# Nanobody substitutions against a bacterial DNA-binding protein

The starting design is a 119-residue nanobody that the model cannot place with confidence on its target, a bacterial DNA-binding protein. Nothing here is measured in an assay: structures and effects on binding are all computed.

Target: MPKTKNLGIDLTPPAEVALAAEKGLALRRKYKRGGTNVGVARARDLKGRKSLSTQTIKRMVYFFQRHEIDKQAENFGNEDDPSAGYVAWLLWGGDPGRAWAEKLAAEIKASEGKPKDG

Starting design: EVQLVESGGGLVQPGGSLTLSCAASGFTFSENSMAWYRQAPGKKRELVAGISRQGLTKYMDSVKGRFTISRDNAKNSVYLQMNSLRAEDTAVYYCATGLSIGGTYTRVWGQGTLVTVSS

In silico complex, binder last:
Amino acid sequence: MPKTKNLGIDLTPPAEVALAAEKGLALRRKYKRGGTNVGVARARDLKGRKSLSTQTIKRMVYFFQRHEIDKQAENFGNEDDPSAGYVAWLLWGGDPGRAWAEKLAAEIKASEGKPKDG
Amino acid sequence: EVQLVESGGGLVQPGGSLTLSCAASGFTFSENSMAWYRQAPGKKRELVAGISRQGLTKYMDSVKGRFTISRDNAKNSVYLQMNSLRAEDTAVYYCATGLSIGGTYTRVWGQGTLVTVSS
Repeated sequence: MPKTKNLGIDLTPPAEVALAAEKGLALRRKYKRGGTNVGVARARDLKGRKSLSTQTIKRMVYFFQRHEIDKQAENFGNEDDPSAGYVAWLLWGGDPGRAWAEKLAAEIKASEGKPKDG
Repeated sequence: EVQLVESGGGLVQPGGSLTLSCAASGFTFSENSMAWYRQAPGKKRELVAGISRQGLTKYMDSVKGRFTISRDNAKNSVYLQMNSLRAEDTAVYYCATGLSIGGTYTRVWGQGTLVTVSS
């Protein structure tokens, strides 16, 4: 797998992240709310399990930090009447995406602070 | 099993203060946002205050400046300090969090604690 040779870190979204993004796209189409063009593009890459850049991982962490408070809406998580915040959250990979991105961001940071061959 | 247990409700005069507490168990408290909701008789339940896992807070307009939400991750607890209480604050107050259980997002509620503001 040539995509991980330079970092030693696999940047391909796990299946559960891809499923969350797919749900976000489906809910957005059905209810016509949530997310921006950037969020839609993110969801397509995640759904397709396309290997991401380290910059994209860092942008995911930033998105989740800025938008966690949207979880306070009562209809967050409601698939029959989803909040715009829930749809956006899913487009970026949902809770699985947040956990994955935070883990990778920590690994990327540790990798950048060490000699490559050490 | 996930449990949220509220305490601290009671009868108080207008202008008074109360502190509500919520003890949480059965999930990783520090990884989850927490909220207080309230429901007055005959009214829809409404979000009063929320707090993110990193401590970012949000309040409904009518309680801003009077209520303060806080959390103590060491004690798995969330609090609502209510000052300058008014009759319209009378409600059952619920502690809540959203969790992903078996791949399904589920909001978990406490049993509620009654706050009555009356002369």

Numbering runs sequentially along each chain, not by an antibody scheme. Each round alters the parent sequence, the best design so far, and only improvements carry forward. Residues are the binder's unless marked as the target's.

## Round 1: Threonine in place of Glu31, serine in place of Arg53

Neither residue has reliable contacts to begin with. What do these CDR1 and CDR2 substitutions do?

Prediction: The pair is computed to be favorable and is kept. Ser53 hydrogen-bonds to target Glu68 through backbone and side chain, while Thr31 grazes target Glu68 and Arg98. A small hydroxyl group probably suits this carboxylate, though neither substitution can be credited alone.

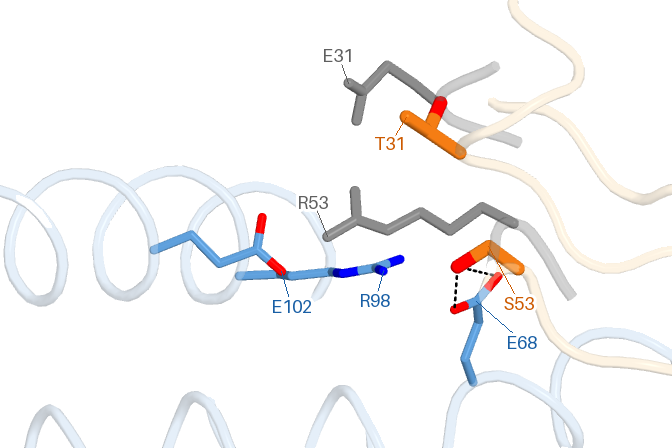
Thr31 and Ser53 in orange, with the old side chains in gray and target Glu68, Arg98 and Glu102 in blue. Dashes in these pictures mark polar contacts in a single prediction; some don't hold up in repeat predictions, and the text doesn't count them.

## Round 2: Asparagine in place of Gly98

Gly98 in CDR3 just brushes target Gln72. What happens when it gains a side chain?

Prediction: Predicted binding is much stronger, and Asn98 joins the parent sequence. It hydrogen-bonds to the backbone of target Lys71, while Tyr105 trades that partner for target Asp95. The amide plausibly anchors the loop.

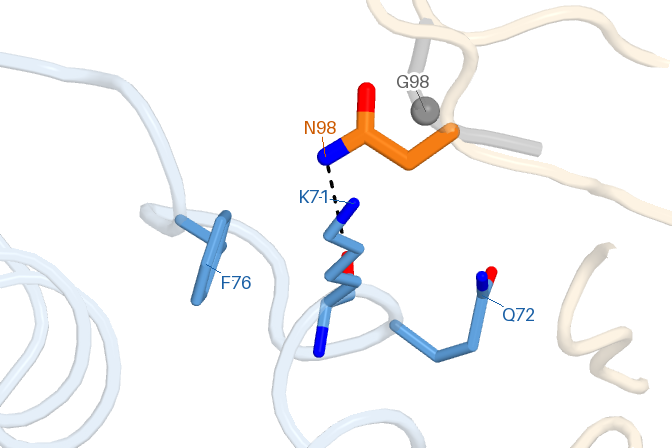
Asparagine in place of Gly98, with target Lys71, Gln72 and Phe76.

## Round 3: Tyrosine in place of Thr97

How does a ring fare where Thr97 in CDR3 lightly touches target Gln72?

Prediction: It is predicted to be deleterious. Tyr97 finds no lasting target contact, and Ser33 loses its backbone hydrogen bond to target Glu68. The bulk may disturb neighboring loops.

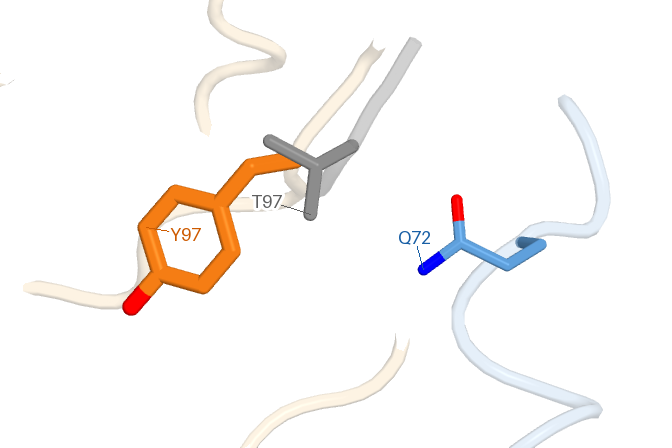
Tyrosine in place of Thr97, with target Gln72.

## Round 4: Alanine in place of Thr31, glycine in place of Ser53

Thr31 grazes target Glu68, and Ser53 hydrogen-bonds to it. What if both hydroxyls go?

Prediction: The result is a poorer predicted binder. Gly53 keeps only the backbone bond. The missing serine hydroxyl may outweigh new hydrogen bonds from the Ala31 backbone to target Arg98 and from Ser33 to target Glu68.

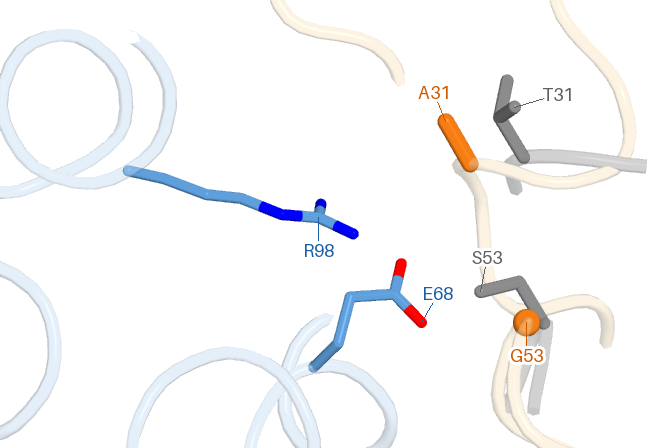
The Ala31 and Gly53 substitutions, with target Glu68 and Arg98.

## Round 5: Lysine in place of Ser100, arginine in place of Thr104

In CDR3, Ser100 scarcely reaches target Asp95, and Thr104 has no consistent contact. What does positive charge do here?

Prediction: The pair is predicted to be neutral. Lys100 forms a salt bridge with target Asp95, while Arg104 finds no partner. The bridge may only repay the cost of shedding water.

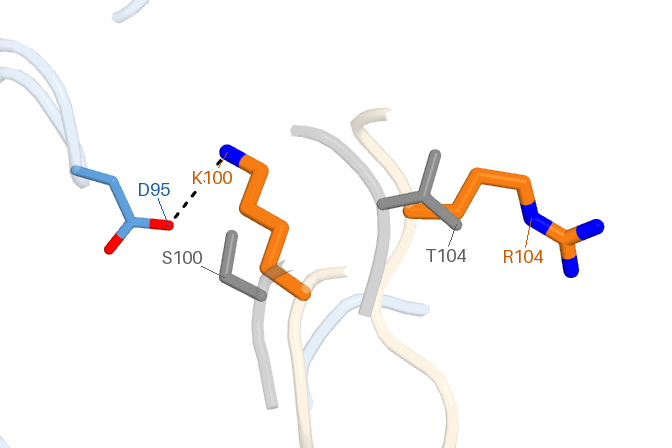
The Lys100 and Arg104 substitutions, with target Asp95.

## Round 6: Lysine in place of Ser53

Ser53 hydrogen-bonds to the acidic target Glu68. How does a basic residue compare?

Prediction: Predicted binding is weaker. Lys53 keeps the backbone bond, loses the side-chain bond and lies near target Arg98. Repulsion is a likely cause, and could also apply to the original arginine.

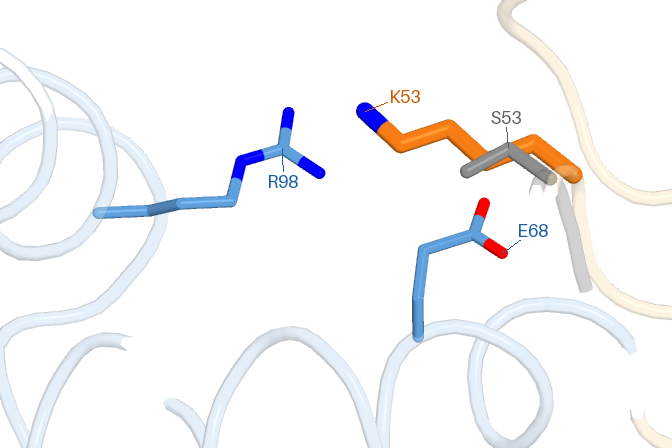
Lysine in place of Ser53, with target Glu68 and Arg98.

## Round 7: Tyrosine in place of Asn98

Asn98 hydrogen-bonds to the backbone of target Lys71. What follows from exchanging its amide for a phenol?

Prediction: The design is far less likely to bind, by the model, and has no dependable placement. This site seemingly needs a compact polar group, which neither glycine nor tyrosine supplies.

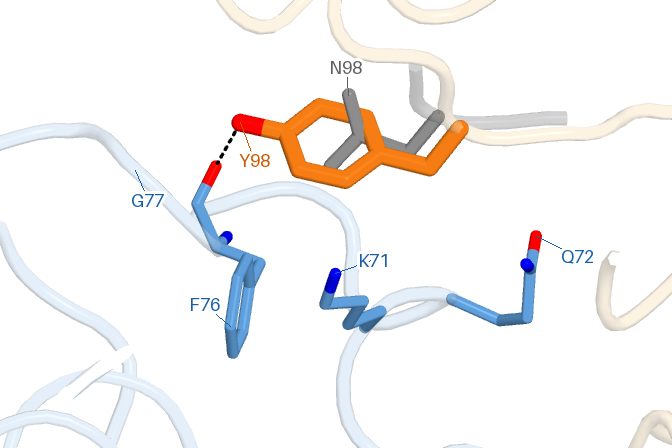
Tyrosine in place of Asn98, with target Lys71, Gln72, Phe76 and Gly77.

## Round 8: Glutamate in place of Met34, asparagine in place of Thr97

Both old residues skim target Gln72. How do more polar ones fare?

Prediction: They are computed to be unfavorable. Their contacts stay faint, but hydrogen bonds vanish between Ser33 and target Glu68, and between Arg107 and target Lys71. Position 34 usually faces a nanobody's core, where charge could unsettle the fold.

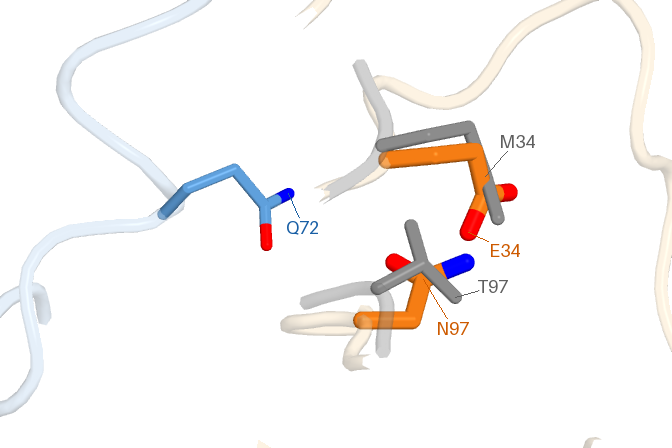
The Glu34 and Asn97 substitutions, with target Gln72.

## Round 9: Glutamate in place of Asn32, leucine in place of Ser33

Asn32 brushes target Glu68, while Ser33 nestles against target Glu68 and Gln72, hydrogen-bonding to both. What comes of changing this stretch of CDR1?

Prediction: This variant is a poorer predicted binder. Leu33 touches target Glu68, Ile69, Lys71 and Gln72, but both it and Arg107 lack the former side-chain bonds to that glutamine. Glu32 grazes the like-charged target Glu68, so either substitution could be responsible.

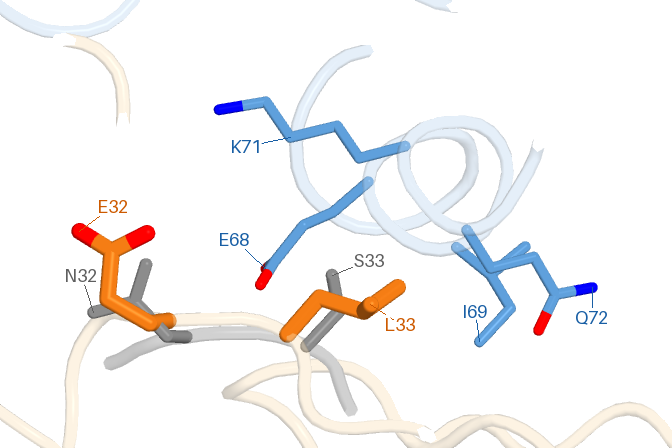
The Glu32 and Leu33 substitutions, with target Glu68, Ile69, Lys71 and Gln72.

## Round 10: Histidine in place of Ser33, alanine in place of Tyr105

Ser33 holds target Glu68 and Gln72. Tyr105 rests against target Lys71, Phe76, Gly77 and Tyr86 and hydrogen-bonds to target Asp95. What if both change?

Prediction: The pair is predicted to be strongly deleterious, leaving no trustworthy binding arrangement. Crowding at 33, loss of the ring at 105, or both may explain it.

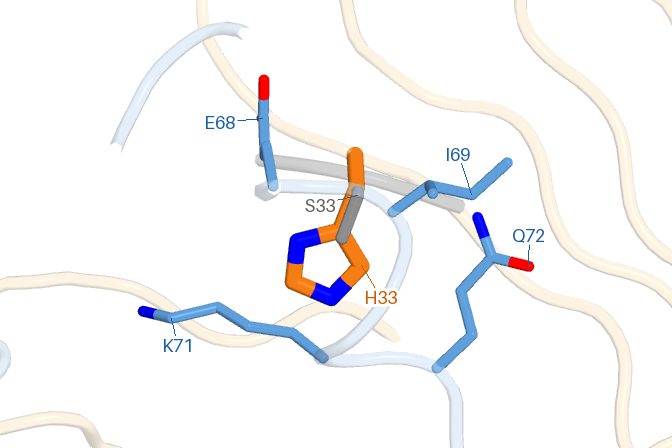
Histidine in place of Ser33, with target Glu68, Ile69, Lys71 and Gln72.

## Round 11: Tyrosine in place of Gly50

Gly50 in CDR2 hardly meets target Ile69. What does a large side chain do?

Prediction: Predicted binding is much weaker. Tyr50 presses against target Ile69 and Gln72 and hydrogen-bonds to the former's backbone, but Ser33 loses its hold on target Gln72. The ring apparently displaces more valuable contacts than it adds.

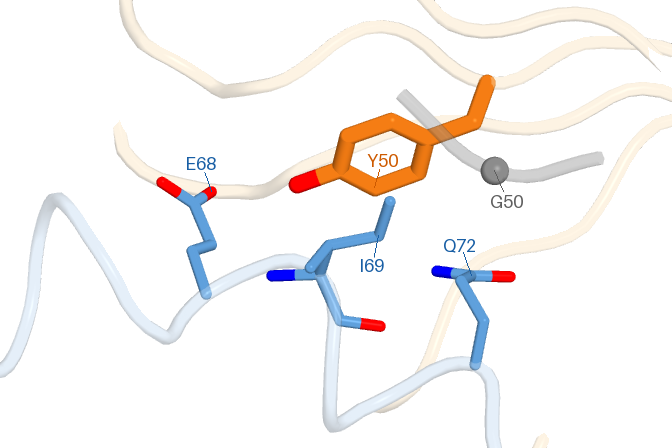
Tyrosine in place of Gly50, with target Glu68, Ile69 and Gln72.

## Round 12: Asparagine in place of Thr31

Thr31 only grazes target Glu68. Does an amide make a difference?

Prediction: Computed binding is about the same. Asn31 touches that glutamate just as lightly, suggesting a peripheral position. Ser33 loses its backbone bond to target Glu68, so that loss alone probably does not explain earlier setbacks.

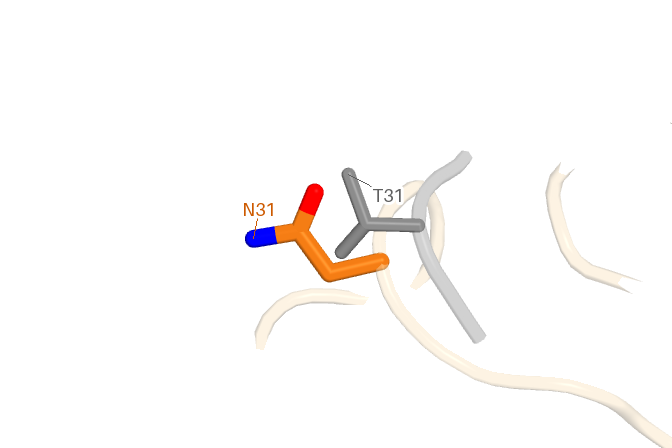
Asparagine in place of Thr31, with no target residue close enough to draw.

## Round 13: Valine in place of Met34, isoleucine in place of Arg107

Met34 skims target Gln72. Arg107 in CDR3 hydrogen-bonds to that side chain and to the backbone of target Lys71, Gln72 and Ala73. How do branched hydrophobic residues compare?

Prediction: By the model, this design is less likely to bind. Val34 still skims target Gln72, while Ile107 merely leans on target Glu74. Losing arginine's hydrogen-bond donors is the likeliest cause, though valine may contribute.

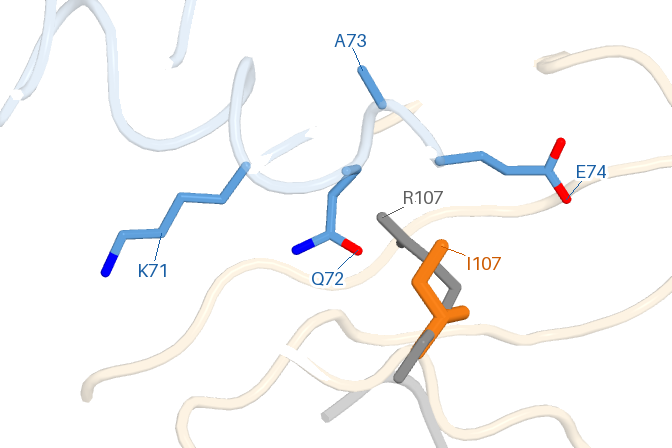
Isoleucine in place of Arg107, with target Lys71, Gln72, Ala73 and Glu74.

## Round 14: Histidine in place of Gly50, lysine in place of Arg107

Gly50 brushes target Ile69, and Arg107 bonds along target Lys71 to Ala73. What is the effect of this pair?

Prediction: It is computed to be highly unfavorable. His50 lies against target Glu68, Ile69 and Gln72, and Lys107 hydrogen-bonds only to the backbone of target Gln72. Ser33 again loses contacts with that glutamine. Crowding and a thinner bonding network may both matter.

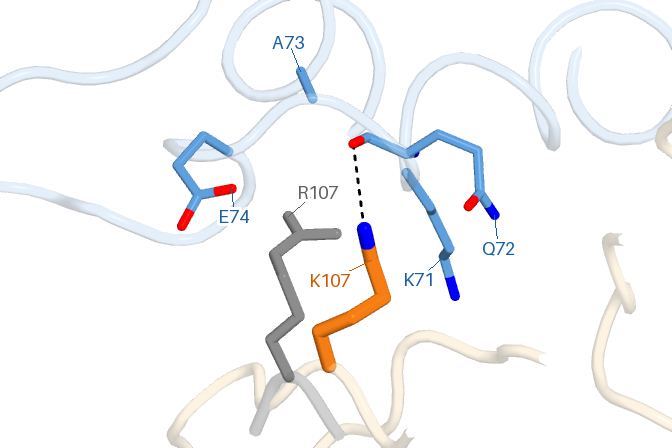
Lysine in place of Arg107, with target Lys71, Gln72, Ala73 and Glu74.

## Round 15: Tyrosine in place of Ser100, valine in place of Thr104

Ser100 scarcely reaches target Asp95, and Thr104 lacks a regular partner. What do less polar side chains do here?

Prediction: They are predicted to be beneficial, and both enter the parent sequence. Tyr100 lies against target Asp95 and Pro96, and Tyr105 gains packing with that aspartate. Val104 remains without a partner. Aromatic rings often pack well against proline, so Tyr100 is the likelier contributor, though it is not tested alone.

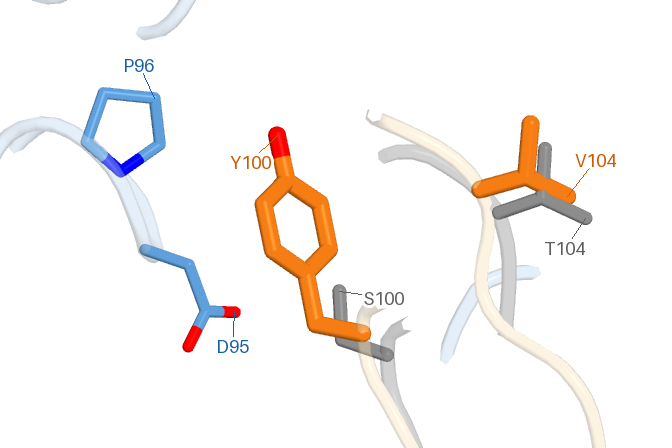
The Tyr100 and Val104 substitutions, with target Asp95 and Pro96.

## Round 16: Glutamate in place of Ser52

Ser52 in CDR2 sits against target Ile69. How does a longer, acidic residue fare?

Prediction: The variant is a far poorer predicted binder. Glu52 contacts target Glu68 and Ile69 and hydrogen-bonds to the latter's backbone, but repulsion between the neighboring glutamates probably dominates.

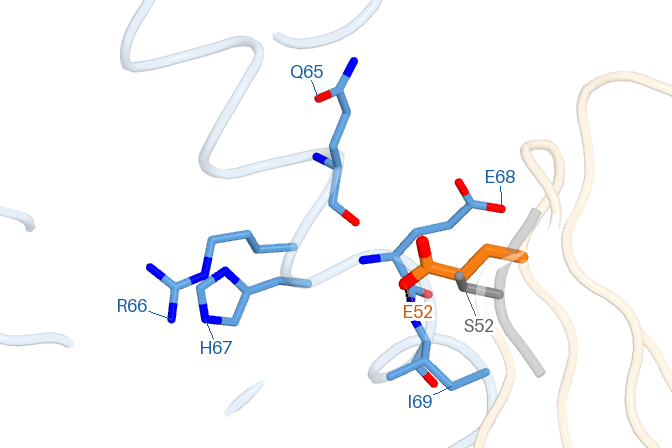
Glutamate in place of Ser52, with target Gln65 through Ile69.

## Round 17: Tyrosine in place of Leu56

Leu56 in CDR2 lightly touches target Gln65, Arg66 and Ile69. What does a ring change?

Prediction: The substitution is predicted to be neutral and is not kept. Tyr56 settles against target Gln65 and Arg66, and Gln54 against target Gln65, while Ser33 loses its backbone bond to target Glu68. The contacts leave unclear why extra packing brings no gain.

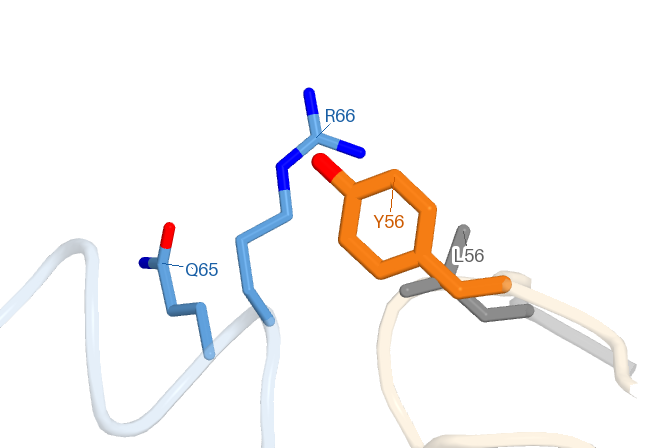
Tyrosine in place of Leu56, with target Gln65 and Arg66.

## What does this target want from a binder?

The best design, from round 15, carries Thr31, Ser53, Asn98, Tyr100 and Val104. It is a far better predicted binder than the start, with a confidently modelled interface.

Final design: EVQLVESGGGLVQPGGSLTLSCAASGFTFSTNSMAWYRQAPGKKRELVAGISSQGLTKYMDSVKGRFTISRDNAKNSVYLQMNSLRAEDTAVYYCATNLYIGGVYTRVWGQGTLVTVSS

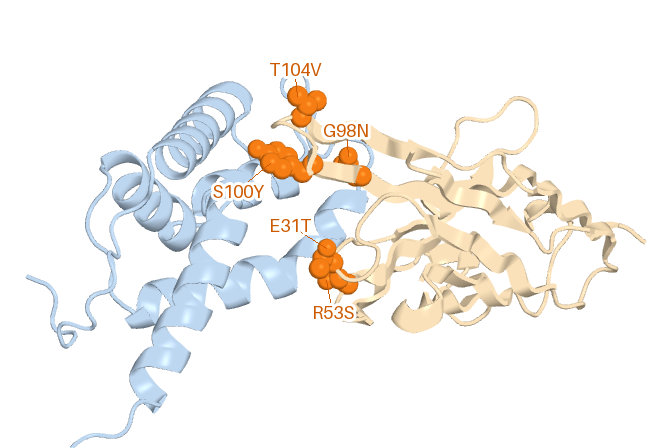
The final complex, with the target pale blue, the binder pale orange and side chains that differ from the start as orange spheres.

The predictions favor hydrogen bonds along target Glu68 to Phe76: serines at binder positions 33 and 53 for target Glu68 and Gln72, and asparagine at 98 and arginine at 107 for the target's backbone. Framework Tyr37 adds a hydrogen bond to target Gln72, and Arg45 a salt bridge with target Glu74. Tyrosines at 100 and 105 cover target Asp95, Pro96, Phe76 and Tyr86. Support for positions 33, 100, 105 and 107 comes from paired substitutions, so it is less certain.

They also favor keeping Gly50, Thr97 and probably Met34. They disfavor rings at 50, 97 and 98, negative charge at 52 beside target Glu68, and positive charge at 53 beside target Arg98. Added contact is not expected to help when it costs Ser33 its hold on target Gln72.